# A nanobody against an exosporium leader peptide protein

The target is a Paenibacillus protein annotated as an exosporium leader peptide, possibly just one domain of it. The site combines leucine-rich loops with strands carrying nonpolar, acidic and basic side chains.

Target sequence: MATILDYQTNDALIGGGSLPFPVTNPLLGGVELEVATINLTPAATTNLLRFEGTIGWQPDLLLATPLLPILQVRIRVGSPTGTVIYETDDSALIGTGVLTTITDNILTVSFQHSIQASVVPAGSQSYFLTVAVRGLGSISIRGPVHFGAFVIAP

Starting nanobody: QVQLQESGGGLVQPGGSLRLSCAASGLTSSFYFMSWYRQAPGKERELVATTFSLPDTTQYADSVKGRFTISRDNAKNTVSLQMNSLKPEDTAVYYCNLDLLRRGYAPRYWGQGTQVTVSS

Folding the sequences together gives this model.
């Protein structure tokens, strides 16, 4: 039976709110923004690390140039620029082809992801939840921002 | 399956010009970014230029601004990169990239790359 050895969380932004700066494409002069950090220490390399998170975000829509930024969400290990162990994406596009809609509402991306402790450096490690933009345009992080992980003995 | 075919690389002297092309096939959506990346030996792959599938939306890396121009031919689903005033620092393998837009994970596609060499 699986046993939960540890649970670490960081609610970097509880409920509605915003981070103060728009996020843009770091390869075009923007930054990849660290939004939350947790520390985990597995007891064995056979332990599972199960990550979870929620990010409330919004595309920044400009009057004359409706750009569709792609939200990029990553988990990095060791440092805010460390090895990527997970990536997911989202955009504000609803539908495909001829009939599509861009929403200016706050959108929520949520994720769950499991890895074996053997695929990351041994011992205590920091894990960084980061956001960035791919493509063009900007986004704002409106919240909530939750990052958590379990250390599980299988 | 989206497939990308690059062409136009080669050897050129400093101050010269080249034009790269990338043709996309198998597109299932009208909403995507097409981009050029490059990778020099021993360096990480870097974004050079990107364009959205809508008109008049392009951006360039600072290192190429004013020298490189990305353009689209919508009838052929082709993007081109006009590279002027080439420098030895522009030597790299140039990759065409396509990001499809959708809710959730967005598929990314890469070409095989084309070598650009700038040397005397």
């Amino acid at each position: 039976m699986a046993t939960i050895l540890d649970y670490q969380t960081n609610d970097a932004l509880i409920g509605g709110g915003s981070l103060p700066f728009p996020v843009t494409n770091p390869l075009l002069g923007g930054v990849e923004l660290e939004v939350a950090t947790i520390n985990l220490t597995p007891a064995a390399t056979t332990n599972l690390l199960r990550f979870e998170g929620t990010i409330g975000w919004q595309p920044d829509l400009l009057l004359a140039t409706p750009l569709l930024p792609i939200l990029q969400v990553r988990i990095r290990v060791g440092s805010p620029t460390g090895t990527v162990i997970y990536e997911t994406d989202d955009s504000a596009l609803i539908g495909t082809g001829v009939l599509t809609t861009i929403t200016d509402n706050i959108l929520t991306v949520s994720f769950q992801h499991s890895i074996q402790a053997s695929v990351v450096p041994a011992g205590s490690q920091s894990y960084f939840l980061t956001v960035a933009v791919r493509g063009l345009g900007s986004i704002s992080i409106r919240g909530p921002v939750h990052f958590g992980a379990f250390v599980i003995a299988p | 399956q989206v497939q990308l075919q690059e062409s136009g690389g080669g050897l050129v002297q400093p101050g010269g010009s080249l034009r790269l092309s990338c043709a996309a096939s198998g597109l299932t959506s009208s909403f995507y970014f097409m981009s050029w990346y490059r990778q020099a030996p021993g360096k990480e792959r870097e974004l050079v230029a990107t364009t959205f599938s809508l008109p008049d939306t392009t951006q360039y890396a600072d290192s190429v601004k004013g020298r490189f121009t990305i353009s689209r031919d919508n009838a052929k689903n082709t993007v081109s990169l006009q590279m002027n005033s080439l420098k030895p620092e522009d030597t790299a393998v140039y990759y065409c990239n396509l990001d499809l837009l959708r809710r959730g994970y967005a598929p990314r596609y890469w070409g095989q790359g084309t070598q650009v060499t700038v040397s005397s």

All structures and binding effects here are computed, not measured. Numbering is sequential along each chain and follows no antibody scheme. Each step mutates the running best, initially the starting nanobody.

1. The binder's Thr58, in CDR2, grazes target Leu136. True or false: Thr58Val weakens predicted binding? True, and the variant cannot be placed reliably on the target. Valine keeps the shape but lacks the hydroxyl, though so marginal a contact hardly explains the loss.

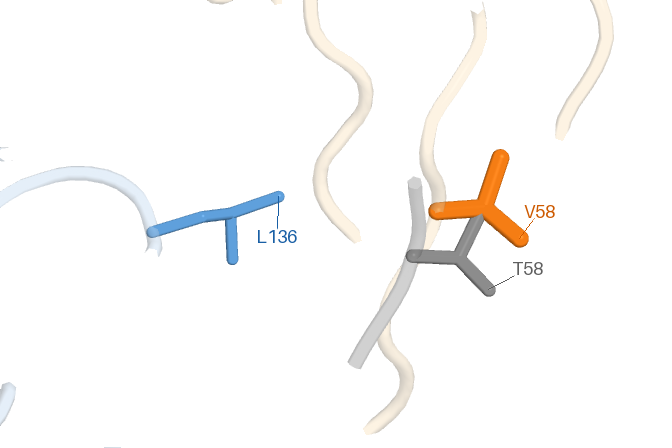
Thr58Val beside target Leu136, with the old side chain gray, the new one orange and target residues blue. Throughout, dashed lines are the polar contacts of just the one model drawn; the description keeps to bonds found in a majority of the models.

2. The binder's Phe52 (CDR2) rests on target Leu68, its Leu101 (CDR3) touches Leu68 and Ile70, and its Arg102 forms a backbone hydrogen bond to Ser91. Is Phe52Tyr + Leu101Val + Arg102Ser predicted to be neutral? No, it is detrimental, and the pose is uncertain. An added hydroxyl or a shorter side chain may fit the nonpolar patch poorly, but no single mutation can be blamed.

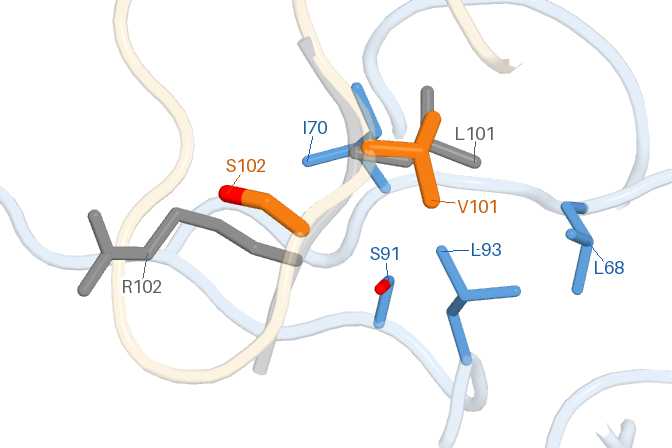
Leu101Val + Arg102Ser, laid onto the earlier pose, near target Leu68, Ile70, Ser91 and Leu93.

3. The binder's Phe31, in CDR1, lies against target Leu93 and Thr100. Is my colleague right that Phe31Ile should bind more poorly than the running best? Yes, predicted binding is far weaker, with no dependable pose. Nonpolar character alone seems insufficient without the broad ring.

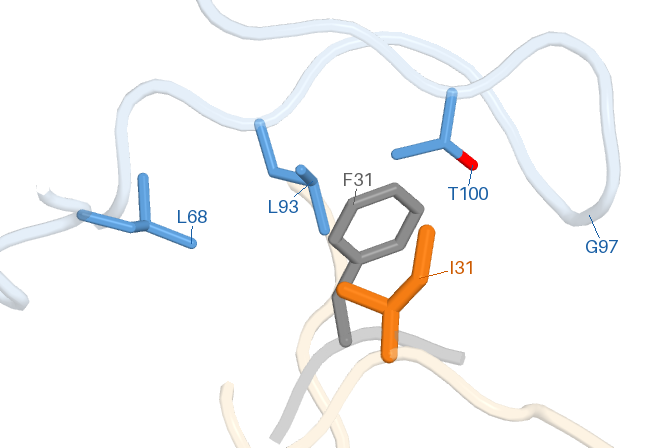
Phe31Ile near target Leu68, Leu93 and Thr100.

4. The binder's Phe33, also in CDR1, nestles among target Leu68, Ile70, Gly135 and Leu136. True or false: Phe33Leu makes a weaker binder in the model? True, and its placement is unsettled. Leucine probably covers less of this patch.

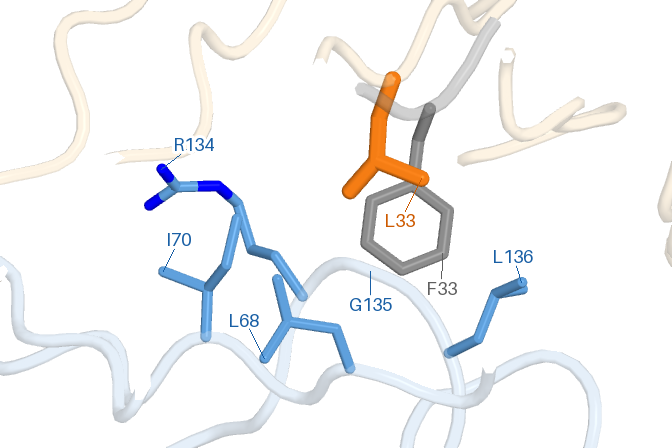
Phe33Leu among target Leu68, Ile70, Gly135 and Leu136.

5. The binder's Gln59, in CDR2, touches target Leu28 and Leu136. Is Gln59His neutral for predicted binding? No, it does harm, and no trustworthy pose emerges. A stiff ring may fit worse than the flexible amide side chain.

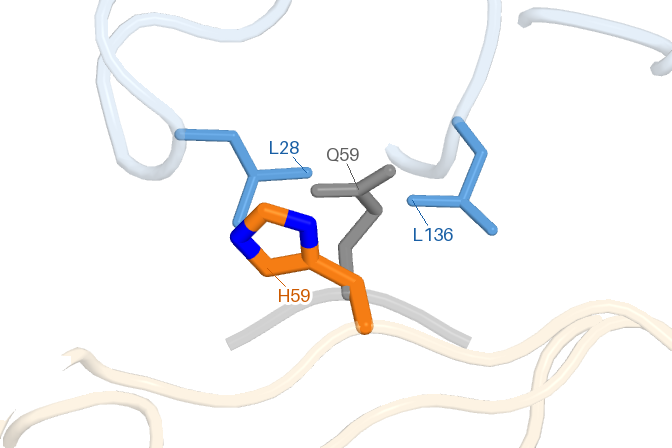
Gln59His near target Leu28 and Leu136.

6. Consider again the binder's Phe31, against target Leu93 and Thr100. My colleague expects Phe31Gly to bind more poorly; do you agree? Yes, computed binding falls sharply and the pose is unresolved. As with isoleucine, losing the aromatic surface is the likely cost.

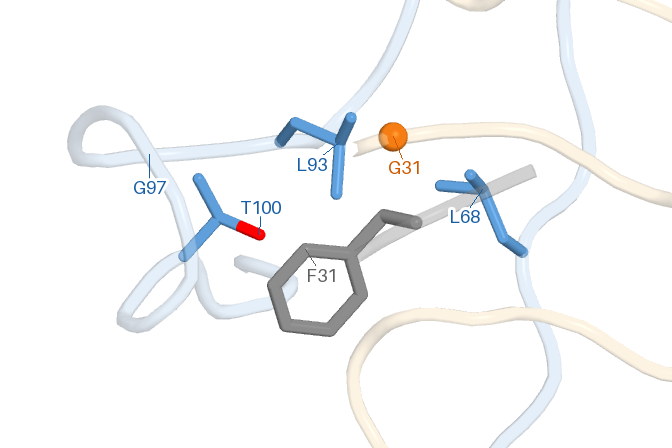
Phe31Gly near target Leu68, Leu93 and Thr100.

7. In CDR2, the binder's Thr50 touches target Leu136 and Thr58 brushes it. Its Arg103, in CDR3, forms a salt bridge with target Asp90, hydrogen-bonds to the Ser91 backbone and touches Leu93. True or false: Thr50Arg + Thr58Ser + Arg103Lys weakens predicted binding? True, by a large margin, with no reliable pose. A bulky charge beside Leu136 could be responsible, as could altering the salt bridge; this step cannot separate the causes.

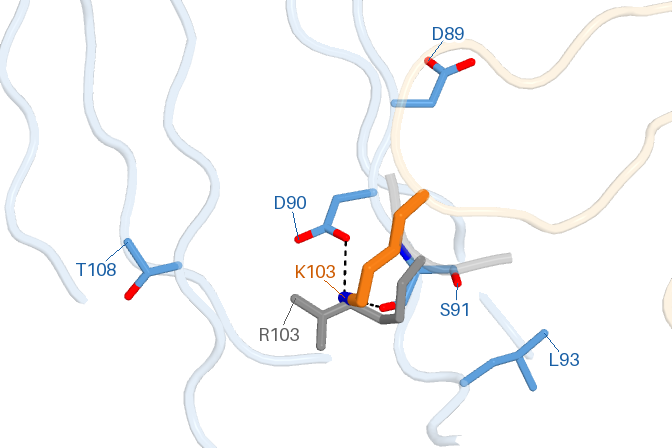
Arg103Lys near target Asp90, Ser91 and Leu93.

8. The binder's Arg108, in CDR3, leans on target Arg134 despite their like charges. Is Arg108Gln neutral in the model? No, it is strongly detrimental and leaves the pose in doubt. Arginines can stack against each other, and that contact may outweigh the repulsion.

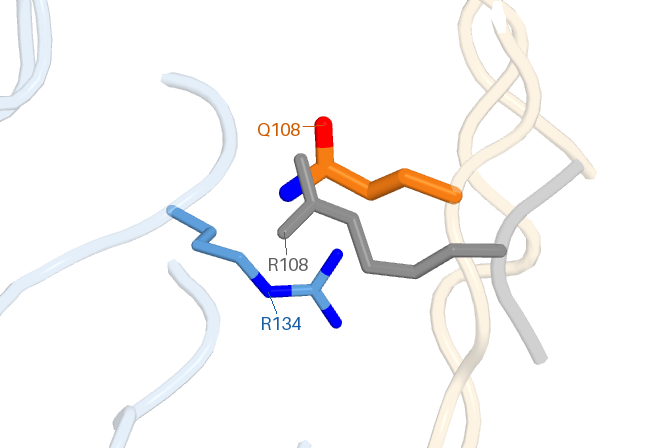
Arg108Gln beside target Arg134.

9. With the binder's Arg108 still against target Arg134, is my colleague right to expect poorer binding from Arg108Glu? Yes, the prediction is far worse, again without a credible pose. Neither removing nor reversing the charge helps, suggesting that arginine itself matters, perhaps for stacking or loop shape.

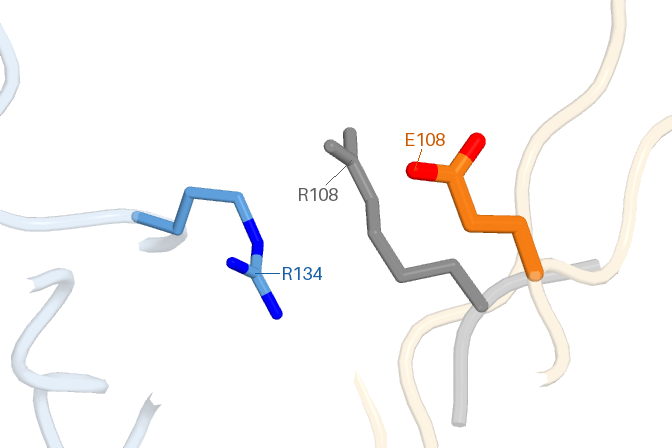
Arg108Glu, laid onto the earlier pose, beside target Arg134.

10. The binder's Thr50 sits against target Leu136. True or false: Thr50Ile weakens modelled binding? False, it strengthens it, and this variant becomes the running best. Ile50 meets target Gly135, and the binder's Gln59 gains a hydrogen bond to Asn25, although contacts with target Leu28 and Leu67 are lost and the binder's Arg108 nears the like-charged Arg74. A larger nonpolar side chain probably suits these leucine-lined surroundings.

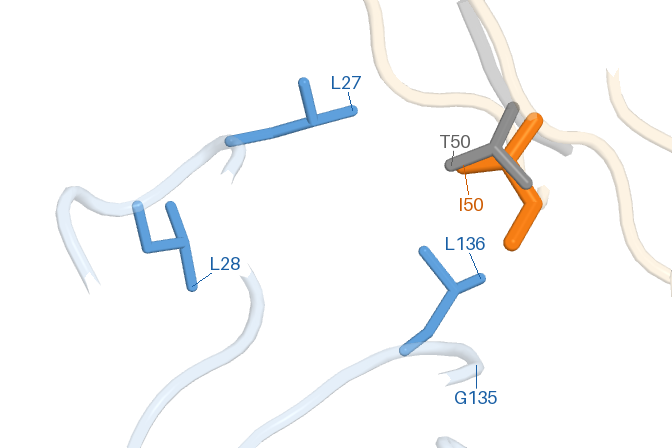
Thr50Ile near target Leu27, Leu28, Gly135 and Leu136.

11. In the running best, the binder's Arg103 now only skims target Ser91 and Leu93. Is Arg103Lys alone neutral for predicted binding? No, it is beneficial and is carried forward. Lys103 lightly touches target Leu93 and Ile94, which does little to explain the gain. In step 7, this mutation had different companions and replaced an arginine that still held a salt bridge.

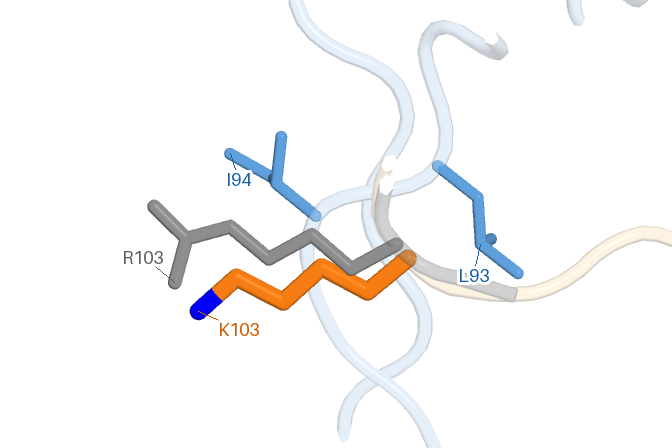
Arg103Lys near target Leu93 and Ile94.

12. The binder's Phe33 still spans target Leu68, Ile70, Gly135 and Leu136. Is my colleague right that Phe33Leu should bind more poorly than the present running best? Yes, predicted binding drops. Leu33 retains only Leu136. The binder's Ile50 gains contact with Leu136 and its Gly104 a backbone hydrogen bond with Ser91, but these apparently cannot replace the ring's reach.

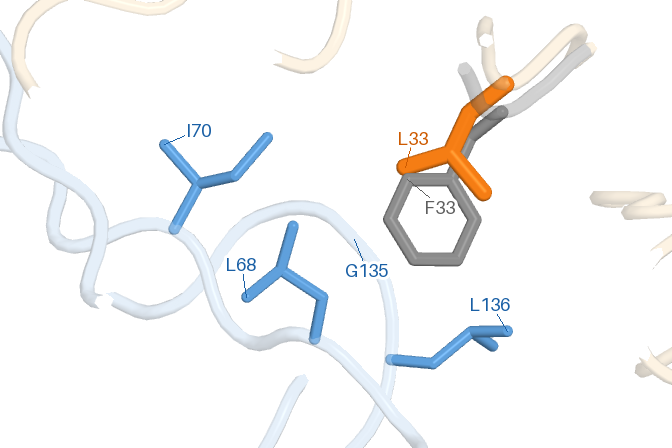
Phe33Leu among target Leu68, Ile70, Gly135 and Leu136.

13. The binder's Pro55, in CDR2, has no lasting target contact. In CDR3, its Gly104 grazes target Asp89, Asp90, Ser91 and Leu93, and its Tyr105 rests on Asp89. True or false: Pro55Gly + Gly104Arg + Tyr105Arg weakens predicted binding? False, it improves, and all three mutations enter the running best. Arg104 forms a salt bridge with target Asp90, touches Leu107 and makes backbone-mediated hydrogen bonds with Ser91, Leu93 and Thr108. Arg105 forms a salt bridge with Asp89 and a backbone hydrogen bond to Ser91, while Gly55 makes no stable contact. Charge pairing is a plausible reason, though no mutation is tested alone.

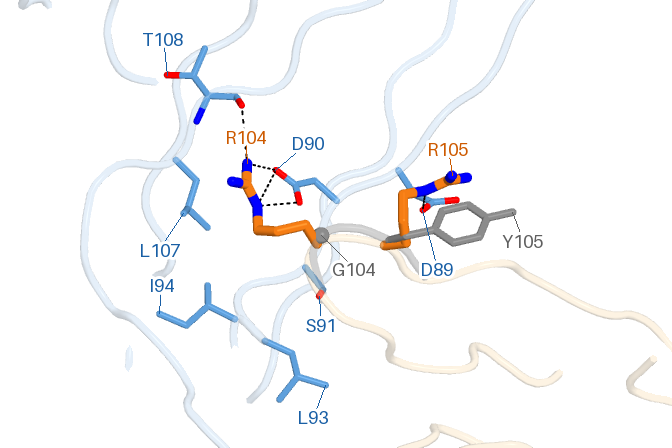
Gly104Arg + Tyr105Arg near target Asp89, Asp90, Ser91, Leu93, Leu107 and Thr108.

14. The binder's Ile50 lies against target Gly135. Is the reversion Ile50Thr predicted to be neutral? No, it is very detrimental. The pose shifts, Thr50 meets target Leu27, and the binder's Phe33 trades Leu68 and Ile70 for Leu27 and Leu28. Together with step 10, this suggests that isoleucine helps seat the binder.

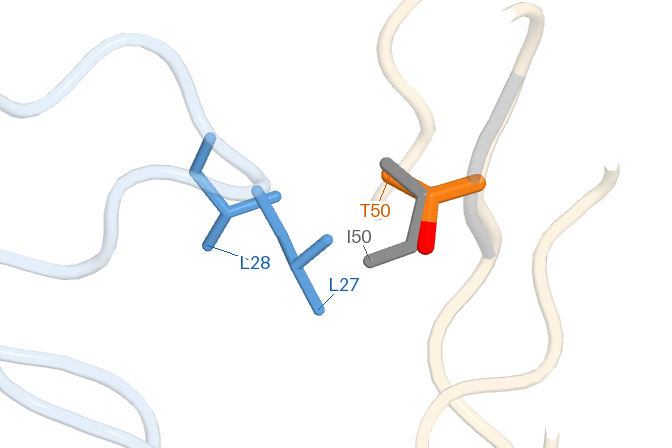
Ile50Thr near target Leu27 and Leu28, with the old binder laid onto the new pose.

15. The binder's Gln59 now hydrogen-bonds to target Asn25 and touches Leu27 and Leu136. My colleague expects poorer binding from Gln59Lys; what is your opinion? Your colleague matches the prediction, which is much weaker. Lys59 touches Leu28 instead, and the binder's Arg102 and Arg104 lose their hydrogen bonds to target Ser91. Since histidine also fares worse, a neutral, flexible amide seems to fit best.

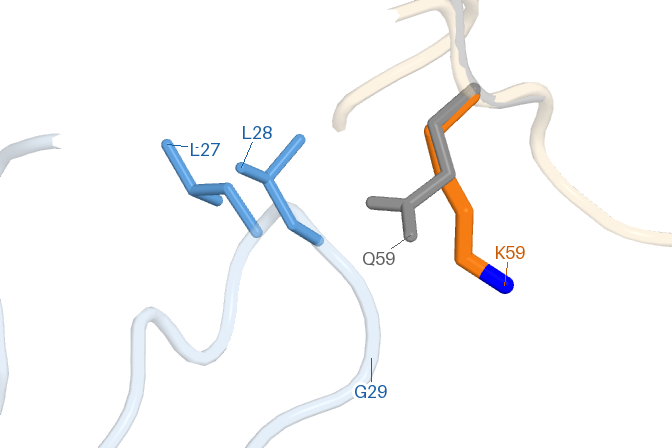
Gln59Lys near target Leu27, Leu28 and Gly29, with the old binder laid onto the new pose.

16. The binder's Asp99, in CDR3, touches target Ile70 and forms a salt bridge with Arg134. True or false: Asp99Gln weakens computed binding? True, greatly. Gln99 keeps Ile70 and hydrogen-bonds to target Asp89, but the salt bridge disappears, the pose shifts and the binder's Gln59 loses Asn25. The negative charge probably anchors the loop.

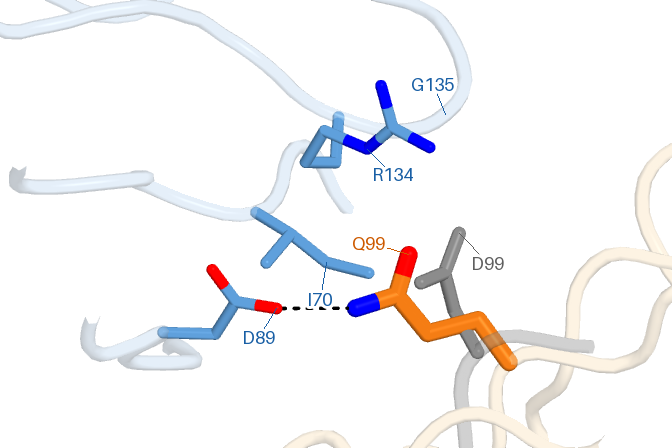
Asp99Gln near target Ile70, Asp89 and Arg134.

The overall best is the design from step 13, carrying Thr50Ile + Pro55Gly + Arg103Lys + Gly104Arg + Tyr105Arg. It is predicted to bind far better than the start, with a confidently modelled interface.

Final nanobody: QVQLQESGGGLVQPGGSLRLSCAASGLTSSFYFMSWYRQAPGKERELVAITFSLGDTTQYADSVKGRFTISRDNAKNTVSLQMNSLKPEDTAVYYCNLDLLRKRRAPRYWGQGTQVTVSS

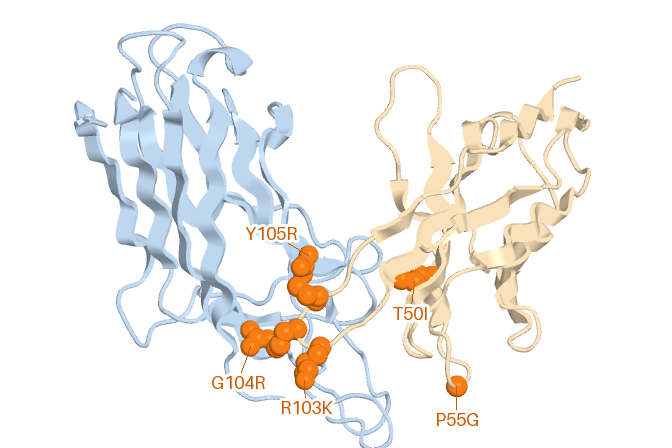
The whole final complex, with the target pale blue, the binder pale orange and side chains that differ from the start as orange spheres.

Against this target, the predictions favor broad nonpolar coverage combined with specific charge pairs. The binder's Phe33 and Ile50, alongside Phe52 and Leu101, cover the target patch of Leu68, Ile70, Gly135 and Leu136, while its Phe31 meets Thr100. A glutamine at binder position 59 reaches target Asn25. In CDR3, the predictions favor Asp99 and Arg108 facing target Arg134, lysine at 103 and, as part of a joint change, arginines at 104 and 105 facing target Asp90 and Asp89. They argue against shrinking Phe31, Phe33 or Ile50, replacing Gln59 with histidine or lysine, putting valine at 58, neutralizing Asp99, or removing Arg108 merely because it faces another positive charge.